The target was L-rhamnose mutarotase from Actinomycetes.

Target sequence: MKVALHSTLRSGAVNDYLREHARVPDELRALFDRAGVQDWIIWRSGDRLFHVVECDDFEAAMRVIRADDADRRWQEHIGVYVDDFFGPDGDAGYEPLGQVWRLEDQRTADRDLPIADMGLD

Starting binder sequence: SQEEEDEYLLESLRSFMRAVENGEVSKDFQDDMTPNESQKLASAYKKAVRRAAEEGKISEEEADELLKVVDEYFAINF

Co-folded model of the target and the binder:
């Protein structure tokens, strides 16, 4: 499944943040593999970041990551540049953002409709 | 009040930092909180620490130490 997150960077932190993500530590990448993180993409608009995480169980993946010393070492590098994360109501949190609409969900629903319900008659 | 909440959060974080230094934080510490609950607490800690430093209530050195603890034990930054 795909999980959306929103975060912000501290003032003046953009270039340092980008540098840190040019290549993440091998131990952190291996940790993501063990945690079941299939992909993680980060997009930026100014100091605002937008994440998509692909995994089967986001909370379980984050619990595995948070328990590992590779994450603690990563936080020492990256924590100083990150301001906060925001949930679906705009308050601070690590709750995935609410999906408003997905084209493929509508396509799947359309394929599953009986012919009579499609209004073809 | 904000000041009362900030003072509570600072004292809680100081106590946690002492527990970490003394080896008193268990490996299953995070089992008591979801990642979302942990990040909400991390956000509140960081804001309280930063306000206290800006107001001169704690030194910059103490603020840096506390923020490092927050990032290492509560925040999930990437």

All structures and binding outcomes described here were predicted by computation, and none was measured in a laboratory.

## Trial 1: N36Y

The replacement N36Y, in the binder's second helix, left it about as likely to bind as the starting design, by the model. Asparagine had hydrogen-bonded to the backbone of target Y94 and E95. Tyrosine gave up those bonds but extended its packing to target F58, E59 and P96. The added surface may have offset the lost bonds, and the starting design was retained.

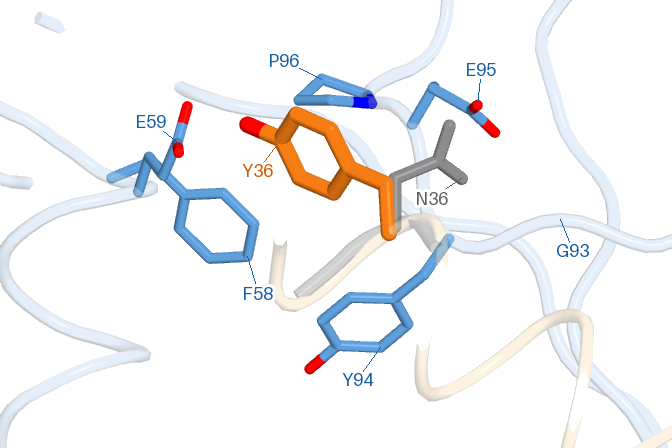
N36Y near target F58, E59, Y94, E95 and P96, with the old side chain gray, the new one orange and target residues blue. Each close-up shows one of several predicted models, with close polar atoms joined by dashes; the text follows the consensus of the predictions, so the two can differ.

## Trial 2: Q30N, P35F and N77F

Together, Q30N, P35F and N77F made binding less likely in the model and were discarded. The shorter N30 no longer reached target R66, while F35 met target F58 in place of R63. In the binder's C-terminal loop, F77 added packing against target G79 and F85 but lost asparagine's backbone hydrogen bond to target W74 and its side-chain bond to Q75. No single replacement could be blamed.

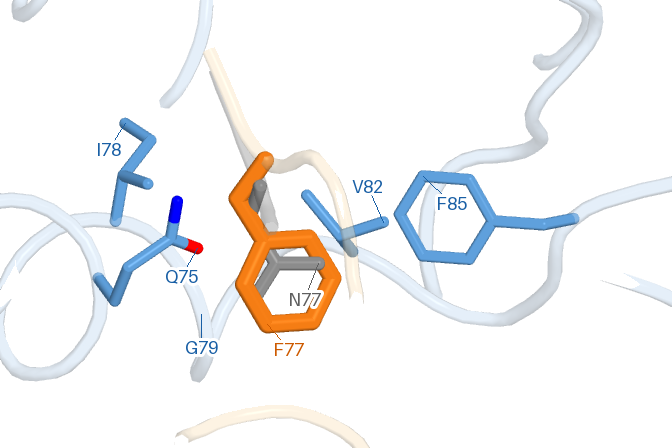
N77F beside target Q75, G79, V82 and F85.

## Trial 3: T34Q, D71N and F78L

A variant carrying T34Q, D71N and F78L was less likely to bind than the starting design, by the model, and was dropped. The binder's terminal F78 had occupied a largely hydrophobic pocket. Leucine still met target F32, W40, I42 and W74 but not H21, V24 or L28, suggesting poorer filling. Binder positions 34 and 35 also lost packing around target E59, although N71 gained a hydrogen bond to the backbone of target G79.

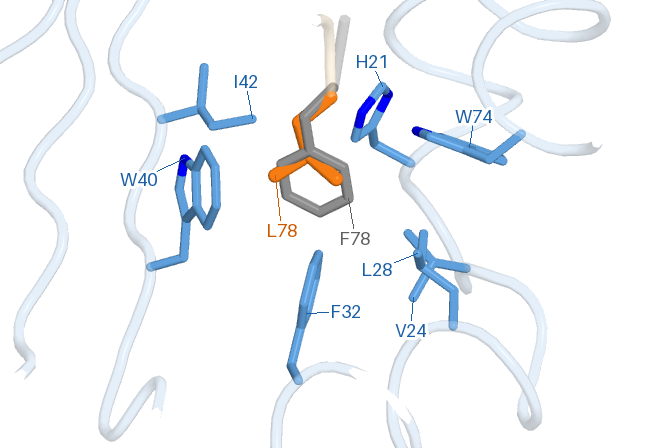
F78L among target H21, V24, L28, F32, W40, I42 and W74.

## Trial 4: I76E

On its own, I76E in the terminal loop made the binder less likely to bind, by the model, so isoleucine stayed. Glutamate still lay against target R66 and Y94 and formed a salt bridge with R66, but it also approached the negative charge of target D71. That repulsion, or the cost of partly burying a charge, may have outweighed the bridge.

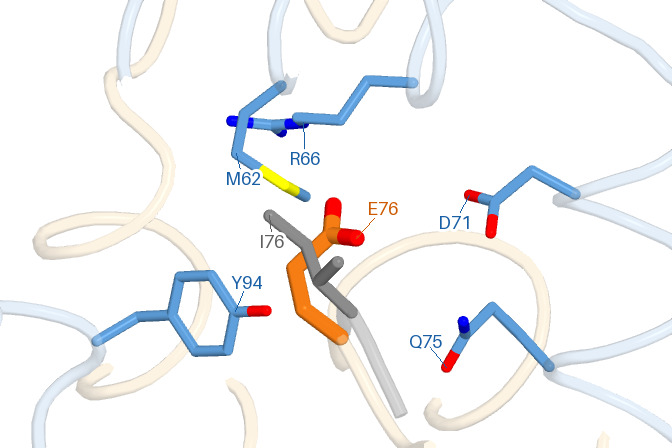
I76E near target R66, D71 and Y94.

## Trial 5: F74E, A75Q and F78Y

The model judged the combination of F74E, A75Q and F78Y less likely to bind, and it was set aside. Binder F74 and A75 had only grazed the target around R66, whereas F78 had filled the pocket. The variant could not be placed reliably on the target, so contacts did not explain the result.

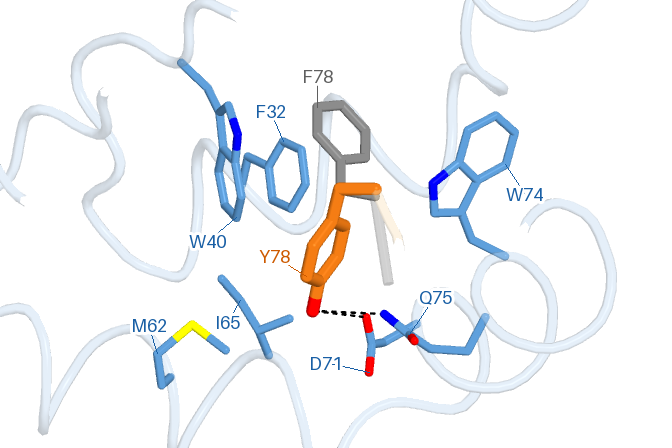
F78Y with target F32, W40, M62, D71 and W74.

## Trial 6: P35S, F74V and N77I

With P35S, F74V and N77I, predicted binding became far less likely, and the starting design stood. Binder P35 had rested against target E59, M62 and R63, and N77 had hydrogen-bonded to target W74 and Q75. An isoleucine side chain cannot form hydrogen bonds, but without a dependable structure the cause remained uncertain.

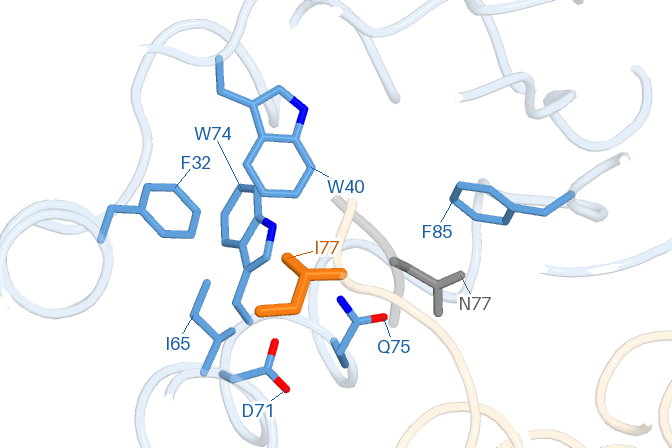
N77I with target D71, W74, Q75 and F85.

## Trial 7: D31Y, D71V and N77W

Introducing D31Y, D71V and N77W gave a binder less likely to bind, by the model, and none was kept. Each put a more hydrophobic side chain in place of a polar one: D31 had brushed target R63, binder D71 had touched target G79, and N77 had bonded to target W74 and Q75. The new arrangement was too uncertain to interpret.

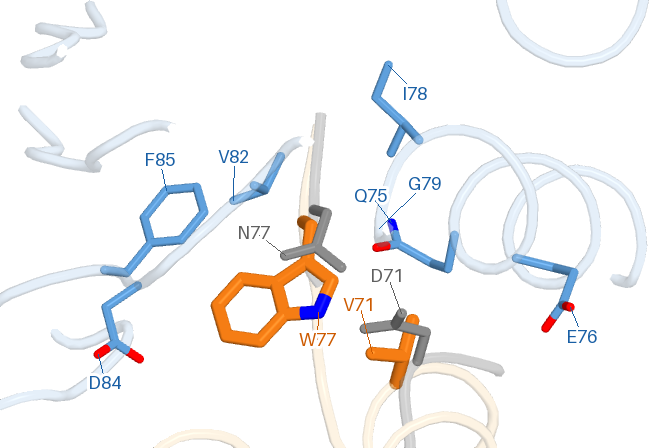
N77W and D71V with target Q75, G79, V82 and F85.

## Trial 8: D71Y

The single replacement D71Y, in the third helix, made the binder more likely to bind, by the model, and gave the best design so far. Aspartate had touched target G79, whereas tyrosine covered both G79 and V80. An aromatic ring plausibly suited this patch, where glycine leaves the backbone exposed beside a nonpolar valine. Elsewhere, binder K27 gained a salt bridge to target D69, and F78 exchanged some pocket packing for a backbone hydrogen bond to target H21.

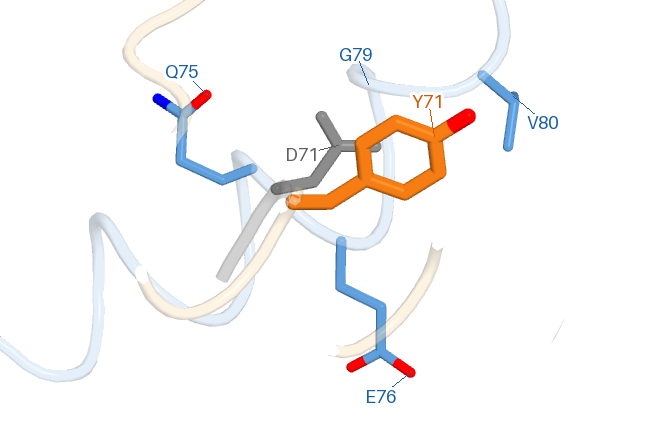
D71Y beside target G79 and V80.

## Trial 9: F78Y

Adding F78Y to the Y71 design left the modelled likelihood of binding about the same, and it was not adopted. The ring stayed against target F32, W40 and W74, left L28, reached M62 and I65, and hydrogen-bonded to target D71. The pocket apparently tolerated a hydroxyl group, perhaps because the new bond repaid the cost of burying it.

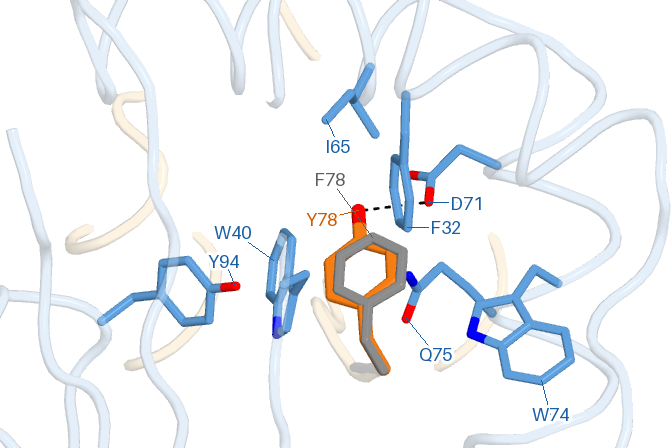
F78Y among target F32, W40, I65, D71 and W74.

## Trial 10: Q30D, P35M and K68H

Q30D, P35M and K68H together made binding neither more nor less likely, by the model, and were not retained. D30 formed a salt bridge with target R66, and M35 extended proline's packing to target F58, R66 and Y94. However, H68 made a hydrogen bond to target E76 where lysine had made a salt bridge, and binder M33 and T34 lost backbone bonds to target R66. Gains and losses may have cancelled.

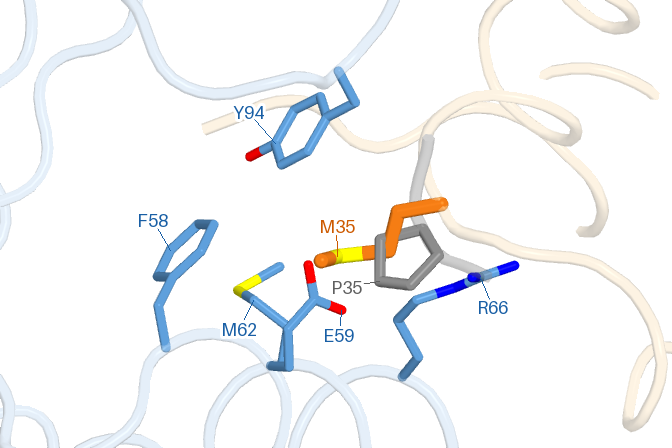
P35M near target F58, E59, M62, R66 and Y94.

## Trial 11: Q30N, E55K and N77L

After Q30N, E55K and N77L, the binder was predicted less likely to bind than the best design so far, which was kept. Position 30 still touched target R66, and position 55 had no lasting contact before or after. L77 preserved packing against target V82 and F85 but lost the backbone bond to W74 and the side-chain bond to Q75. This pointed to position 77, without isolating it.

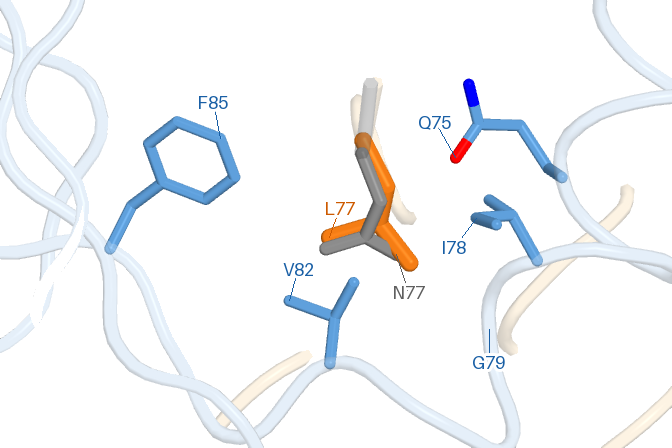
N77L beside target Q75, V82 and F85.

## Trial 12: P35V, S43R and N77L

Combining P35V, S43R and N77L made binding far less likely in the model, and the variant was discarded. Binder S43, in the second helix, had hydrogen-bonded to target D84. Arginine could in principle pair with that aspartate but needs much more room. No reliable complex emerged, so the effects of the individual replacements could not be traced.

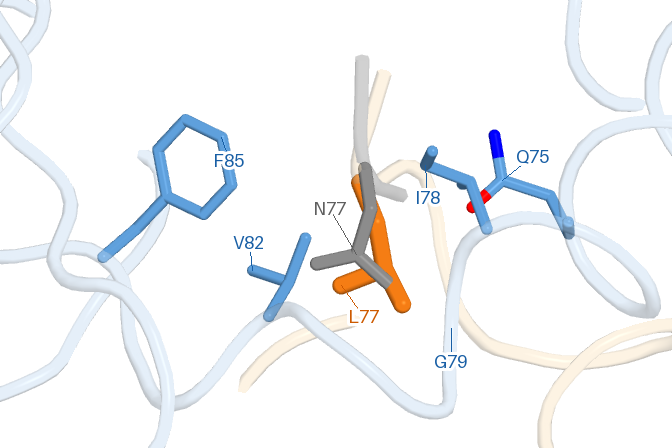
N77L with target Q75, I78, G79, V82 and F85.

## Trial 13: M33Q, S43H and Y71Q

The variant with M33Q, S43H and Y71Q was far less likely to bind, by the model, and was not carried forward. Q33 lost the loop's backbone bond to target R66, while H43 preserved a hydrogen bond to target D84. Q71 bonded to the backbone of target G79 but no longer covered V80. Given trial 8, removing the ring probably contributed to the decline.

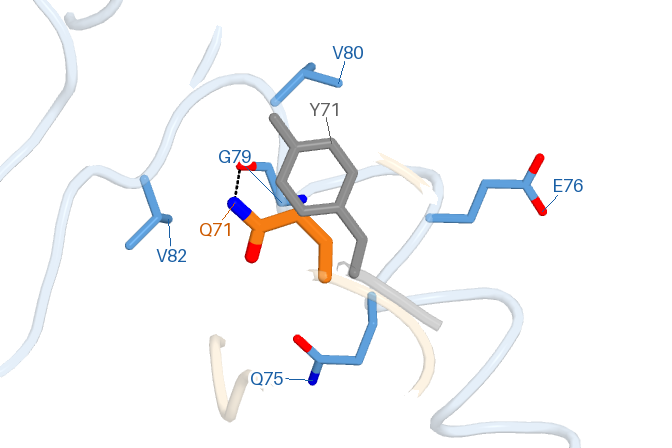
Y71Q beside target G79 and V80.

## Trial 14: E72N

E72N, in the third helix, did not appreciably change how likely the design was to bind, by the model, and glutamate stayed. It had lain against target R72 and E76, close to the latter's like charge. Asparagine removed that repulsion but scarcely reached either residue, which may have made the exchange an even one.

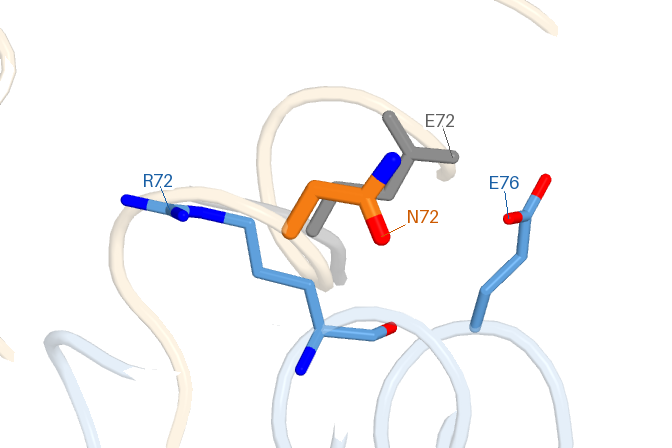
E72N near target R72 and E76.

## Trial 15: P35M, Q39V and N77D

With P35M, Q39V and N77D, the model found the binder more likely to bind, and all three joined Y71 in the best design so far. The flexible, nonpolar M35 lay against target F58, M62, R66 and Y94. V39 kept contact with target G93 and Y94 but left F85, and binder K46 gained a salt bridge to target D84.

D77 lost the side-chain bond to target Q75 but kept the backbone bonds to W74 and Q75. Because F77 and L77 had lost the W74 bond, a small polar residue may have helped preserve the loop's shape. Credit could not be assigned to any one replacement.

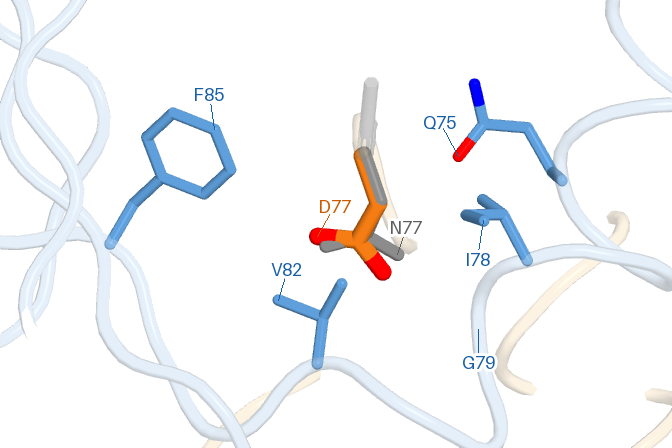
N77D beside target Q75, V82 and F85.

## Trial 16: Q30D, I76L and F78Y

Q30D, I76L and F78Y made binding more likely than for the best design so far, by the model, and were kept. D30 turned a packing contact with target R66 into a salt bridge. L76 maintained packing against target R66 and Y94 and added a backbone hydrogen bond to Y94. Y78 lost contact with target H21 and I65 but hydrogen-bonded to target D71 and Q75. Q30D and F78Y had appeared in neutral trials, so the gain may have depended on L76 or on the combined setting.

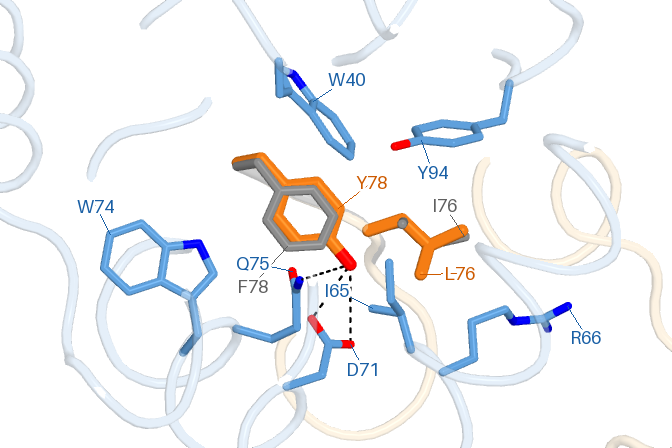
F78Y and I76L among target W40, R66, D71, W74, Q75 and Y94.

## The resulting design

The best design overall came from trial 16 and carried Q30D, P35M, Q39V, D71Y, I76L, N77D and F78Y. By the model, it was far more likely to bind than the starting design, and its interface was predicted with confidence.

Final binder sequence: SQEEEDEYLLESLRSFMRAVENGEVSKDFDDDMTMNESVKLASAYKKAVRRAAEEGKISEEEADELLKVVYEYFALDY

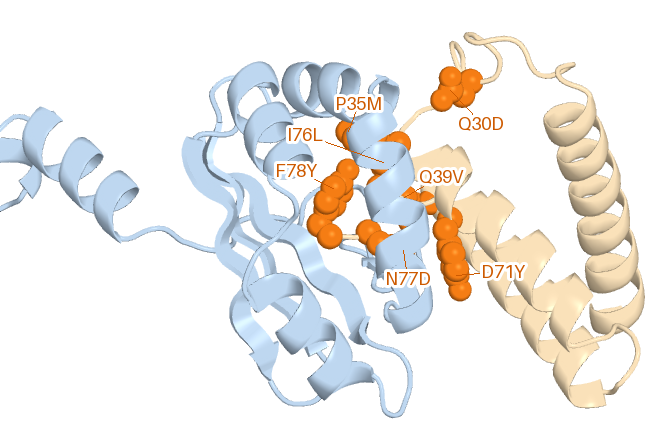
The whole final complex, with the target pale blue, the binder pale orange and side chains differing from the start as orange spheres.

## What the predictions favored

The predictions favored an aromatic residue at binder position 78, in the pocket lined by target F32, W40 and W74. Beside it, they favored asparagine or aspartate at 77 and an aliphatic side chain at 76. Tyrosine at binder position 71, covering target G79 and V80, was the only replacement shown to help on its own.

With less direct support, they favored methionine at binder position 35 against target F58, M62 and Y94, valine at 39 beside target G93, and aspartate at 30 opposite target R66. Binder S43, K46 and K47 supplied polar and positively charged partners for target D84.

The predictions argued against glutamate at binder position 76, near target D71. They also disfavored combinations that placed a bulky hydrophobic residue at binder position 77 or removed the aromatic ring from 71 or 78.